# Side-chain requirements for a minibinder against a WG repeat protein

The target is a WG repeat protein from Psychrobacter immobilis, or possibly one domain of it.

Target sequence: MYKQIAKALLVPIIASISSFPALDVEDCMPPKSHYRNIQCTYNKHLFVAYDDDYRPQALLNIKGKVTASLKDFDKVEAWLYSDGFFPVLKNDQVGYINEQGKLVVPTIYDNLIDPNDKYNEVWANPVYQGKIVVVKDGAYGVIDTNNKVILSY

The starting design is an 84-residue minibinder: MKLDLEFEKISETEEKIIYRVRDKDDGRLFRLIIHIFEDYAWVKIFYEDRPKNPQYHMIDFENPAFPVLSEDELKEIVRKFANR

Predicted structure:
């Protein structure tokens, strides 16, 4: 059972995090590769490549070379990249990969699709200062980037 | 999903074309910024009220003397983006 102080701190942290990490679009030019659909990340040396149907395919370096496969995932969203981690979606469940494409948080958390997001672009929380606000089976929690539970309700 | 799209060319130079695109059904506004290189282009596309989340779509030119896509081709790029 968590104390009221922990719940109050969680609420203000969530409100502060609702301002998503922003990619400065004006500074990005993706590398040439055989992929036609690319997103930049906050790391200017790292790019997400998609197929023609916007299914995740690969992480690319600044030379357009594949450094990891993303084909196991249903969604990856480059603008949700933060602190060296991406949220990923597989079978309607959220997990997180690092910059090498390694699944550091397994895809076991609820899809957080925001009903007020008219573009369906927000479905997971980004990592913030090594912590992640997650939901599992309808219950909120905080984990670290090693999938260790810090706070649960 | 098929979108009924209206294109407005905002500006055009040899190296850069900017469009505003309106979905006539729901009023969504897209911005296209086309960066033109010698034998390819990047179409940078984003929602005007979500400018921090662009996608980049690459077009290879078979004929670099006339690199500009037709409106119908750009419509398909926008439709794919919107339905991603």
């Amino acid at each position: 059972m968590y104390k009221q102080i922990a719940k109050a701190l969680l609420v203000p942290i969530i409100a502060s995090i609702s301002s998503f990490p922003a990619l400065d679009v004006e500074d990005c030019m993706p590398p040439k590769s055989h992929y036609r659909n690319i997103q930049c990340t906050y790391n200017k040396h790292l790019f997400v490549a998609y197929d023609d149907d916007y299914r995740p395919q690969a992480l690319l370096n600044i030379k357009g070379k594949v450094t990891a496969s993303l084909k196991d995932f249903d969604k990856v969203e480059a603008w949700l990249y933060s602190d060296g981690f991406f949220p990923v979606l597989k079978n309607d469940q959220v997990g997180y990969i690092n910059e090498q494409g390694k699944l550091v948080v397994p895809t076991i958390y609820d899809n957080l699709i925001d009903p007020n997001d008219k573009y369906n672009e927000v479905w997971a929380n980004p990592v913030y200062q090594g912590k992640i606000v997650v939901v599992k089976d309808g219950a909120y929690g905080v984990i670290d980037t090693n999938n260790k539970v810090i706070l649960s309700y | 999903m098929k979108l009924d799209l209206e294109f407005e060319k905002i500006s055009e130079t040899e190296e850069k074309i900017i469009y505003r695109v309106r979905d006539k059904d729901d009023g969504r506004l897209f911005r296209l910024i086309i960066h033109i290189f010698e034998d390819y282009a990047w179409v940078k596309i984003f929602y005007e009220d979500r400018p921090k989340n662009p996608q980049y779509h690459m077009i290879d030119f078979e004929n670099p003397a006339f690199p500009v896509l037709s409106e119908d081709e750009l419509k398909e790029i926008v439709r794919k983006f919107a339905n991603r």

The site comprises a target strand from N37 to C40, the loop preceding it, a loop carrying Y54, the helical residue W79 and a loop from D117 to E121. All structures and binding changes described here come from computational prediction, not measurement. Each candidate makes one or two swaps in the running best, which is initially the starting design, and swapped residues always belong to the binder.

## The fifth strand and its neighbors

The first candidate combines Y56→V and R84→P. Y56, in the binder's fifth strand, lies against target C28, P30, I38 and C40 and hydrogen-bonds to the C28 backbone, while R84 touches target Y54 and forms a salt bridge with E121. The pair is predicted to be strongly unfavorable for binding. Valine keeps only the P30 contact and a backbone pairing with I38, proline loses the salt bridge, and the binder moves. Either loss could be responsible.

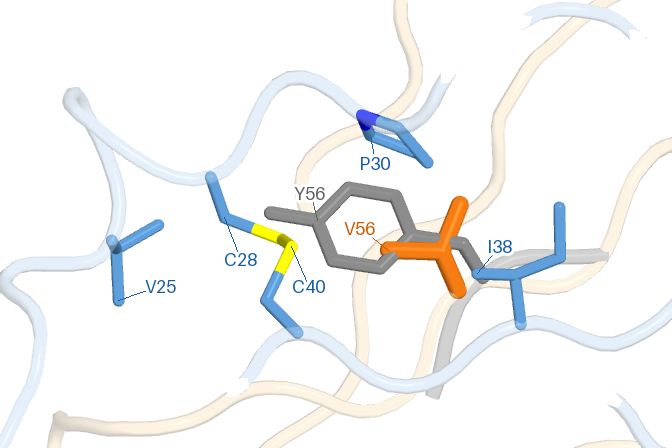
Y56→V near target C28, P30, I38 and C40, with the old side chain gray, the new one orange and target residues blue. Throughout, dashed lines are the polar contacts of just the one model drawn; only those that persist from model to model count as bonds in the text.

Next, K44→Y changes a strand residue without a stable target contact, and R50→Y changes a loop residue that touches target W79 and Y119 and pairs with D117 and E121. Affinity is estimated to be lower than that of the running best. Y44 reaches target V25, E26 and C28, but Y50 cannot form salt bridges, and the binder's Y56 loses some of its hold. The lost charge pairing may outweigh the added surface.

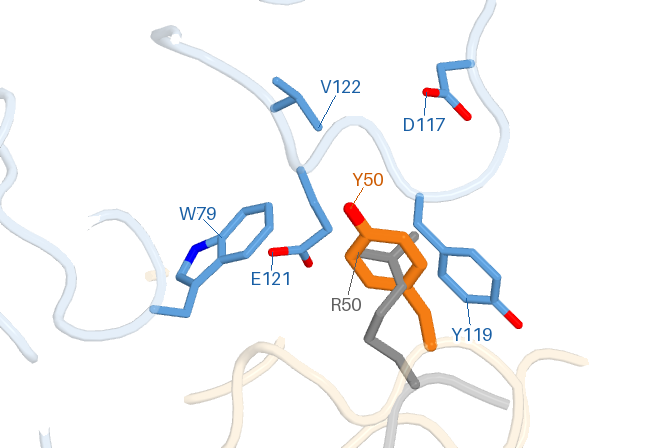
R50→Y among target W79, D117, Y119 and E121.

K16→E is tested with D49→A. K16 has no steady partner, whereas D49 forms a salt bridge with target K118 and a hydrogen bond with Y119. The result is probably a better binder, according to the model, and becomes the running best. E16 makes no lasting contact, A49 still rests on target Y119, and the binder's D26 and R28 now engage K118. The smaller side chain may let this loop settle differently, although both swaps also alter charge and neither is tested alone.

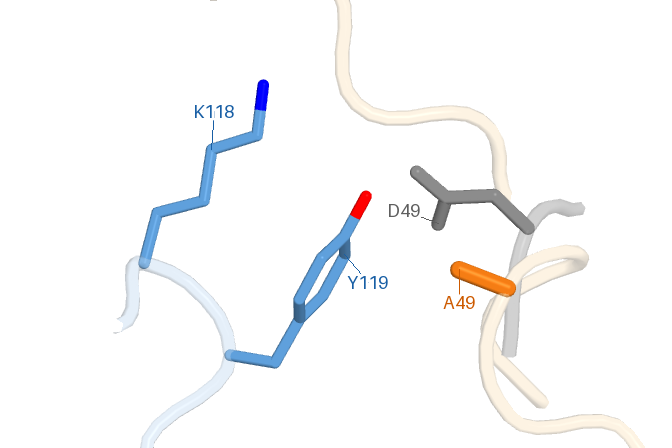
D49→A beside target K118 and Y119.

Q55, in the fifth strand, hydrogen-bonds to target Q39 and the I38 backbone and touches Y54. Once Q55→A is introduced, the design is predicted to bind more tightly, and this swap is also carried forward. Alanine retains only the Y54 contact, so the contacts do not explain the gain. Possibly a small residue fits between the chains more easily than a flexible glutamine that must shed water.

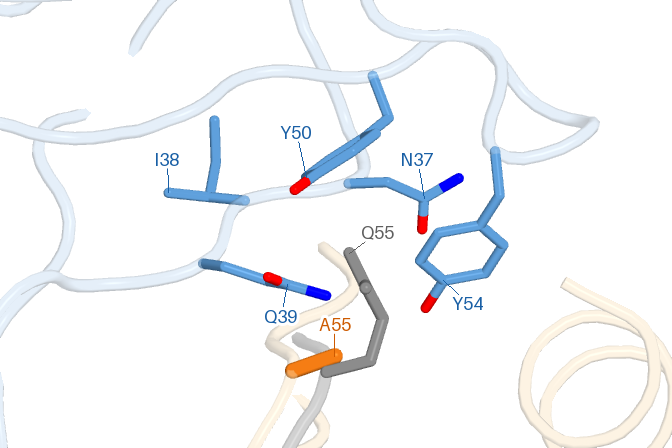
Q55→A near target I38, Q39 and Y54.

The following candidate carries R28→Q and H57→Y. R28 lies along target K118 and Y119 and bonds to the K118 backbone, while H57 touches target R36 and bonds to N37. In the model it looks like a worse binder than the running best. Y57 gains hydrogen bonds to target R36 and D52 but loses the one to N37, and both Q28 and the binder's D26 let go of K118. A loosened grip on that loop is a plausible cause.

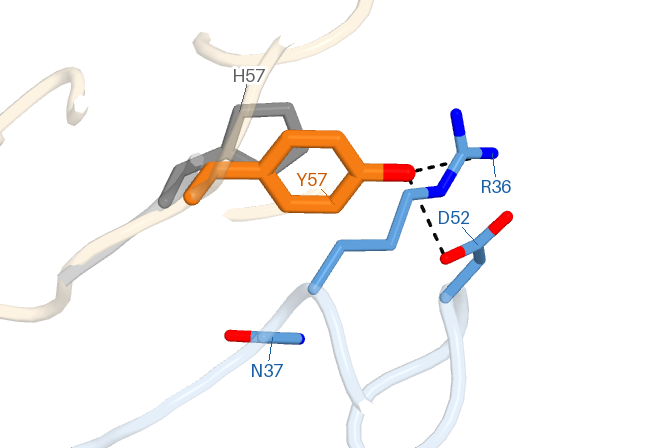
H57→Y near target R36, N37 and D52.

## The helix, the central loop and position 58

R22→Y alters a residue with no regular contact, and K80→E alters a helix residue that forms a salt bridge with target D53 and touches Y54. Together they are computed to be unfavorable for binding. Y22 finds no partner, E80 keeps only the Y54 contact, and the binder sits differently. Placing an acid near target D53 probably turns attraction into repulsion, though the swaps are not separated.

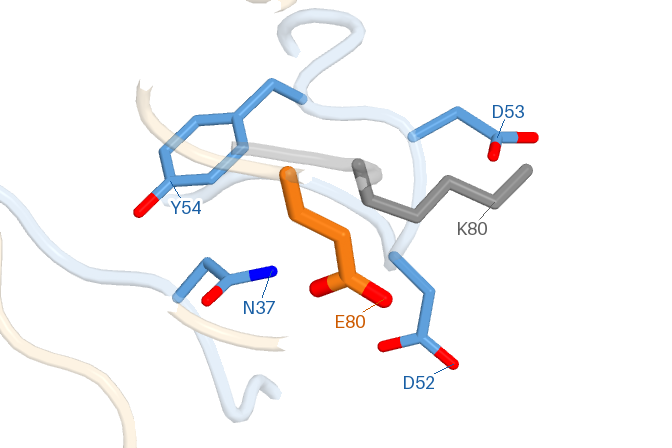
K80→E near target D52, D53 and Y54.

E48→Q and P54→N both fall in the binder's central loop, where E48 has no stable contact and P54 only grazes target Q39. The estimated affinity is far below that of the running best. No reliable bound arrangement emerges, so new contacts cannot be read. Proline restricts backbone motion, and its removal may unsettle the approach to the fifth strand.

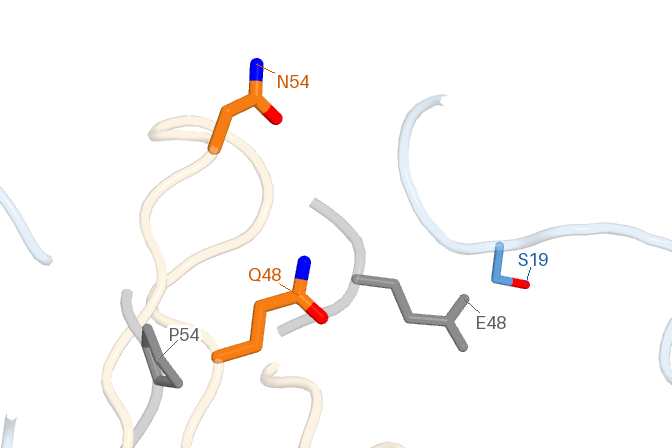
P54→N and E48→Q laid onto the earlier design's pose, with target S19.

M58→W replaces a residue that lies against target K32 and R36 and pairs with the R36 backbone. The prediction points to a worse binder. Tryptophan preserves the backbone pairing but no longer nestles against R36, the binder moves, and its W42 leaves target I38. The rigid ring seems to fit less well than a slender, flexible chain.

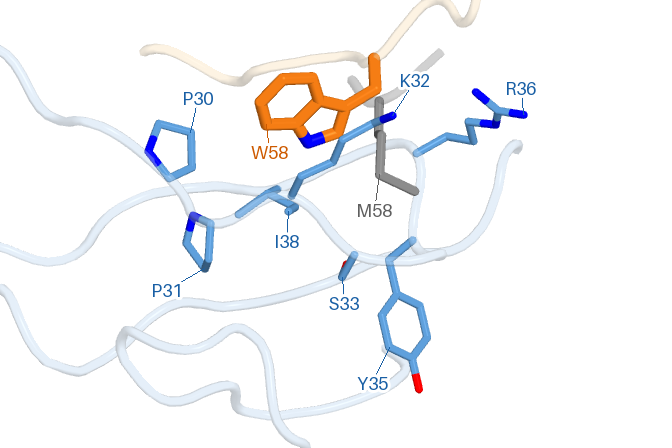
M58→W near target K32, R36 and I38.

## The fourth and fifth strands and the loop between them

E8→Q, at a position without steady contacts, accompanies Y47→S, which removes a ring lying on target Y119 and E121. With these swaps the design is expected to bind more weakly. Neither new residue holds the target, the binder is displaced, and the contacts of its R28 with target K118 and its A49 with Y119 disappear. The ring may support its neighbors as well as making its own contacts.

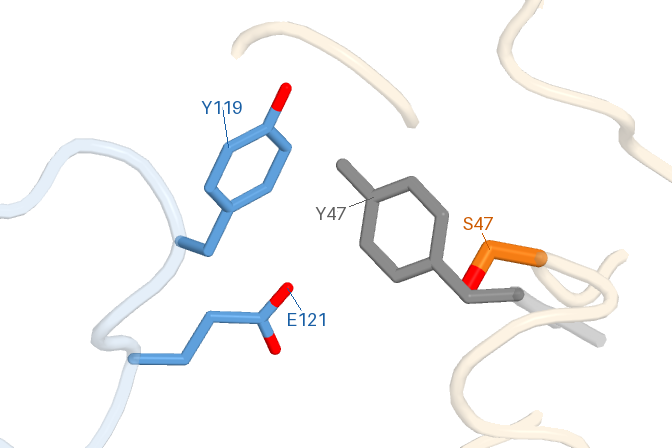
Y47→S beside target Y119 and E121.

M58→R returns to the methionine lying along target K32 and R36. The modelled variant looks like neither a better nor a worse binder, and the running best stays. Arginine keeps those contacts and adds hydrogen bonds to the backbone of target S33 and Y35. Its long, flexible stem apparently substitutes for methionine, while nearby positive charges may offset the new bonds.

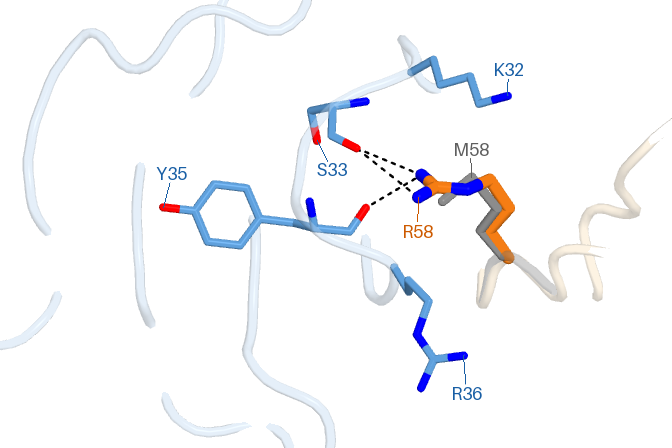
M58→R near target K32, S33, Y35 and R36.

Y47→R, made alone, again replaces the ring on target Y119 and E121. It is predicted to be strongly unfavorable for binding. Arginine still touches Y119 and even forms a salt bridge with E121, yet the binder's R28 and A49 lose the same contacts as with serine. Shape appears to matter more here than complementary charge.

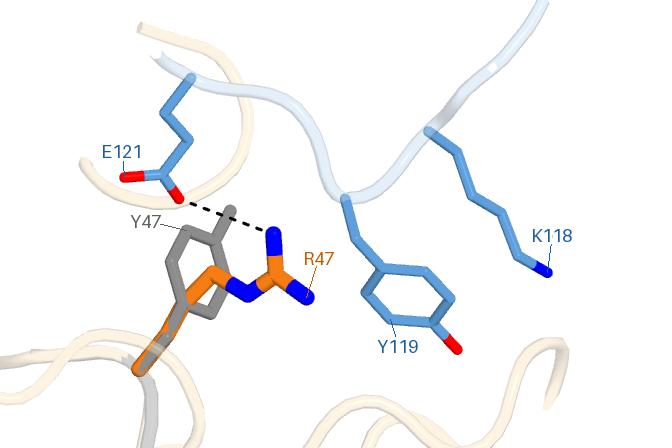
Y47→R near target K118, Y119 and E121, with the old binder laid onto the new pose.

E8→Q is then paired with R20→E, both at strand positions without a lasting partner. Affinity is estimated to be close to that of the running best, which is retained. Neither new residue engages the target, suggesting that serine at position 47 caused the earlier loss seen alongside E8→Q.

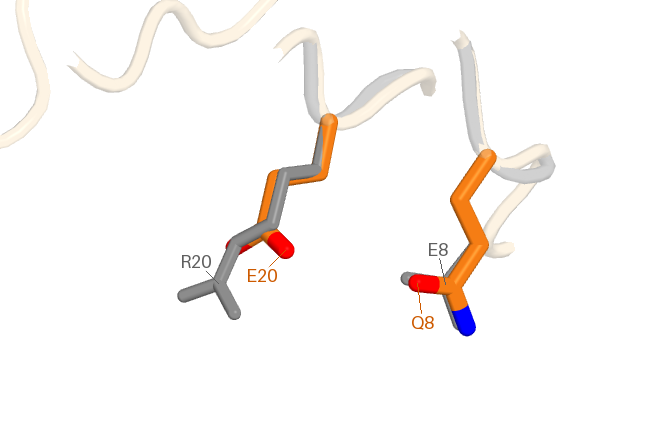
E8→Q and R20→E, with the old binder laid onto the new pose and no target residue close enough to draw.

Y47→V and E48→L change the tyrosine on target Y119 and E121 and its unengaged neighbor. The computed result is a much worse binder. Neither aliphatic residue makes a stable contact, the binder moves, and its D26 and R28 release target K118. Leucine may contribute, but the loss is consistent with a need for the ring at position 47.

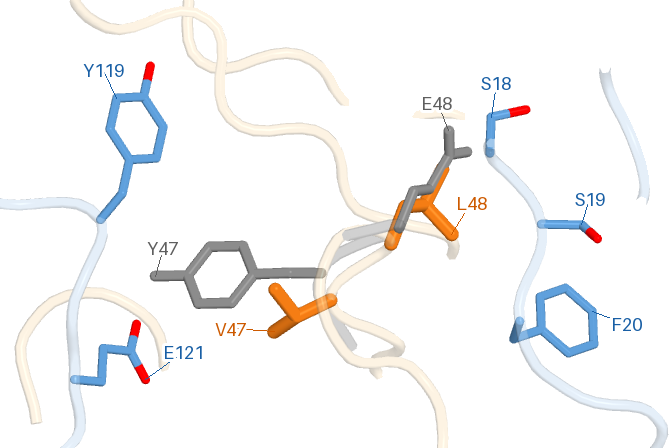
Y47→V and E48→L, with target S18, S19, F20, Y119 and E121.

H57→Y and M58→D alter adjacent residues that together contact target K32, R36 and N37. Once both are introduced, predicted binding becomes far weaker. The model cannot place the binder with confidence. Aspartate might seem suited to this basic patch, but it lacks the long stem shared by methionine and arginine, although its effect cannot be separated from that of Y57.

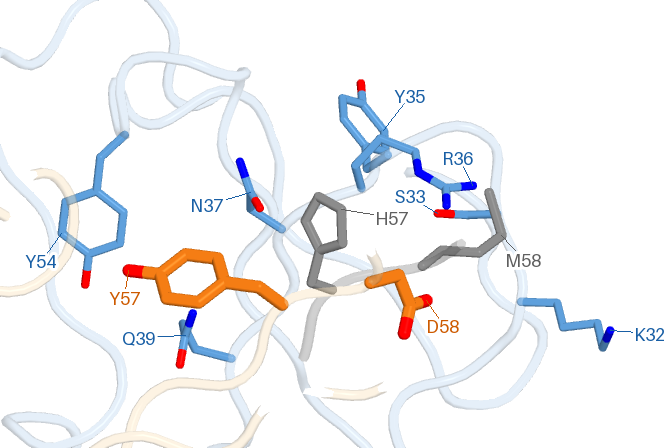
M58→D and H57→Y near target K32, R36 and N37.

P51→E and N53→L revisit the central loop, where P51 brushes target P21, and N53 lies on target W79 and hydrogen-bonds to E121. This variant looks like a worse binder in the prediction. E51 has no steady contact, and L53 turns to target T41 and Y42. Losing the asparagine's polar anchor or the proline's stiffness could each account for the decline.

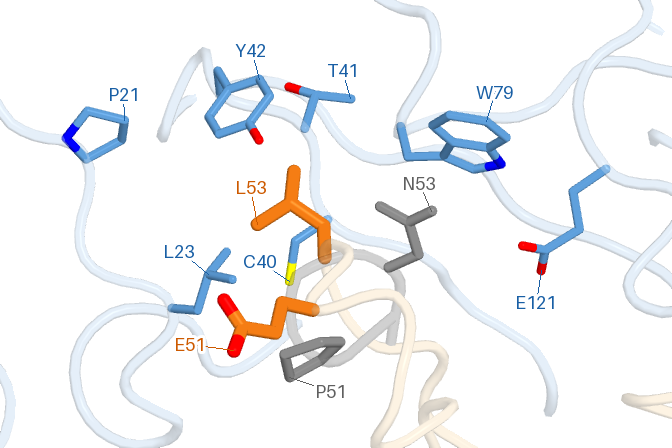
N53→L and P51→E near target P21, T41, Y42, W79 and E121.

## The first two strands and the adjoining loop

R22→E reverses the charge of a second-strand residue with no regular partner. It is predicted to be neutral for binding and is not kept. Glutamate is equally unengaged, so charge here seems unimportant.

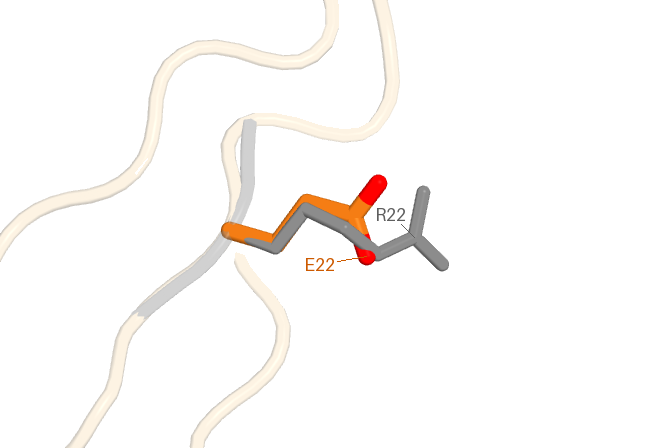
R22→E, with the old binder laid onto the new pose and no target residue close enough to draw.

D26→N changes a loop residue joined to target K118 by a backbone hydrogen bond. Estimated affinity is close to that of the running best, which remains in place. The bond persists, presumably because it does not depend on the side chain's charge.

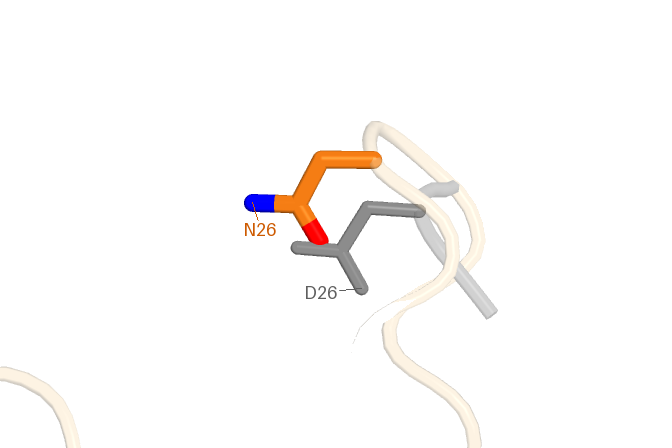
D26→N, with no target residue close enough to draw.

R20→H replaces an arginine that has no stable hold on the target. By prediction this is probably a neutral change, and it is not adopted. The binder shifts, but histidine, like glutamate before it, finds no consistent partner.

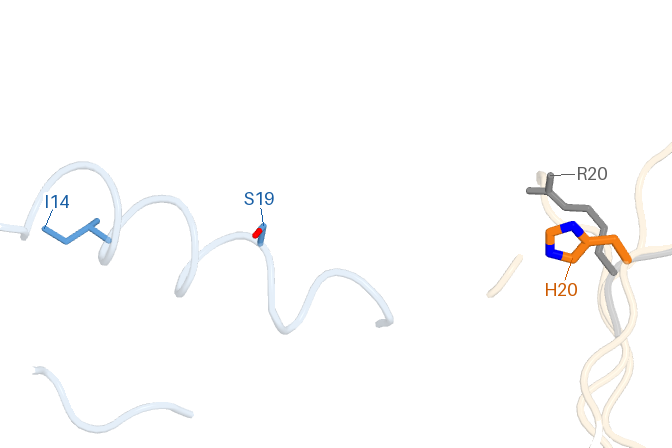
R20→H with target I14 and S19.

E8→V puts a hydrophobic residue at an unengaged first-strand position. The design is expected to bind neither more tightly nor more weakly, and the swap is left out. Valine makes no steady contact either, which probably explains the indifference.

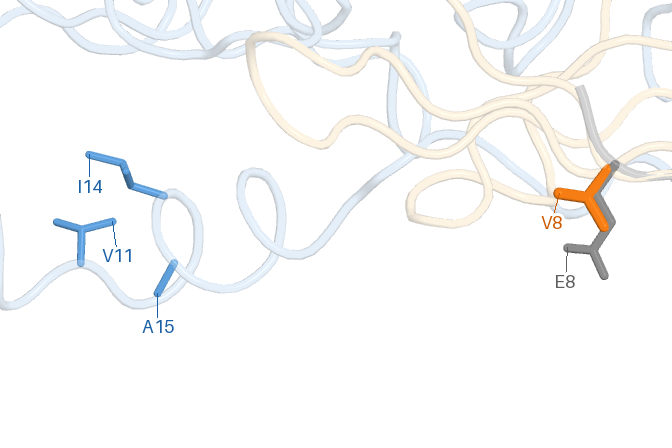
E8→V with target V11, I14 and A15.

## What the target asks of a binder

The best design overall carries K16→E, D49→A and Q55→A. It is predicted to bind better than the starting design, with a confidently modelled interface.

Final sequence: MKLDLEFEKISETEEEIIYRVRDKDDGRLFRLIIHIFEDYAWVKIFYEARPKNPAYHMIDFENPAFPVLSEDELKEIVRKFANR

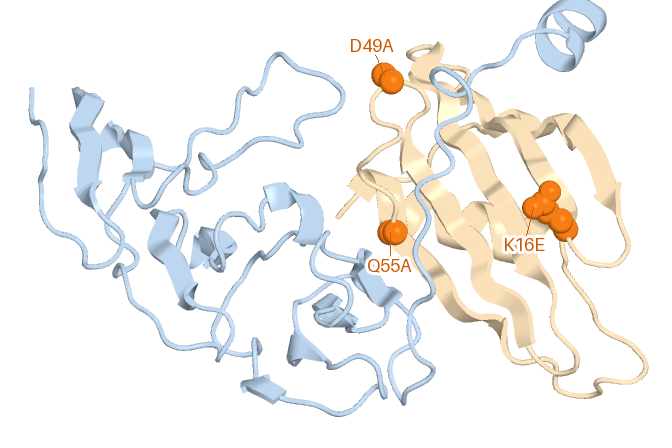
The final complex, with the target pale blue, the binder pale orange and side chains that differ from the start as orange spheres.

The predictions favor a binder strand that pairs with the target backbone at R36 and I38. Along it they favor a small residue at 55, tyrosine at 56 against target C28, P30 and C40, histidine at 57, and a long, flexible chain such as methionine or arginine at 58. The binder's Y40 and W42 extend this surface over target K32, P30 and I38, though neither is varied.

At the target's K118 and Y119, the predictions favor the binder's tyrosine at 47, supported by R28 and a small residue at 49. They also favor keeping the binder's R50, K80 and R84 opposite target acids, N53 against target W79 and E121, and the central loop's prolines, although the evidence for these, as for positions 28, 49, 56 and 57, comes from paired swaps.

The changes to avoid, by these predictions, are removing the ring at 47, placing tryptophan or probably aspartate at 58, and setting an acid opposite target D53. Binder positions 8, 20, 22 and 26 accept some variation but offer no predicted gain.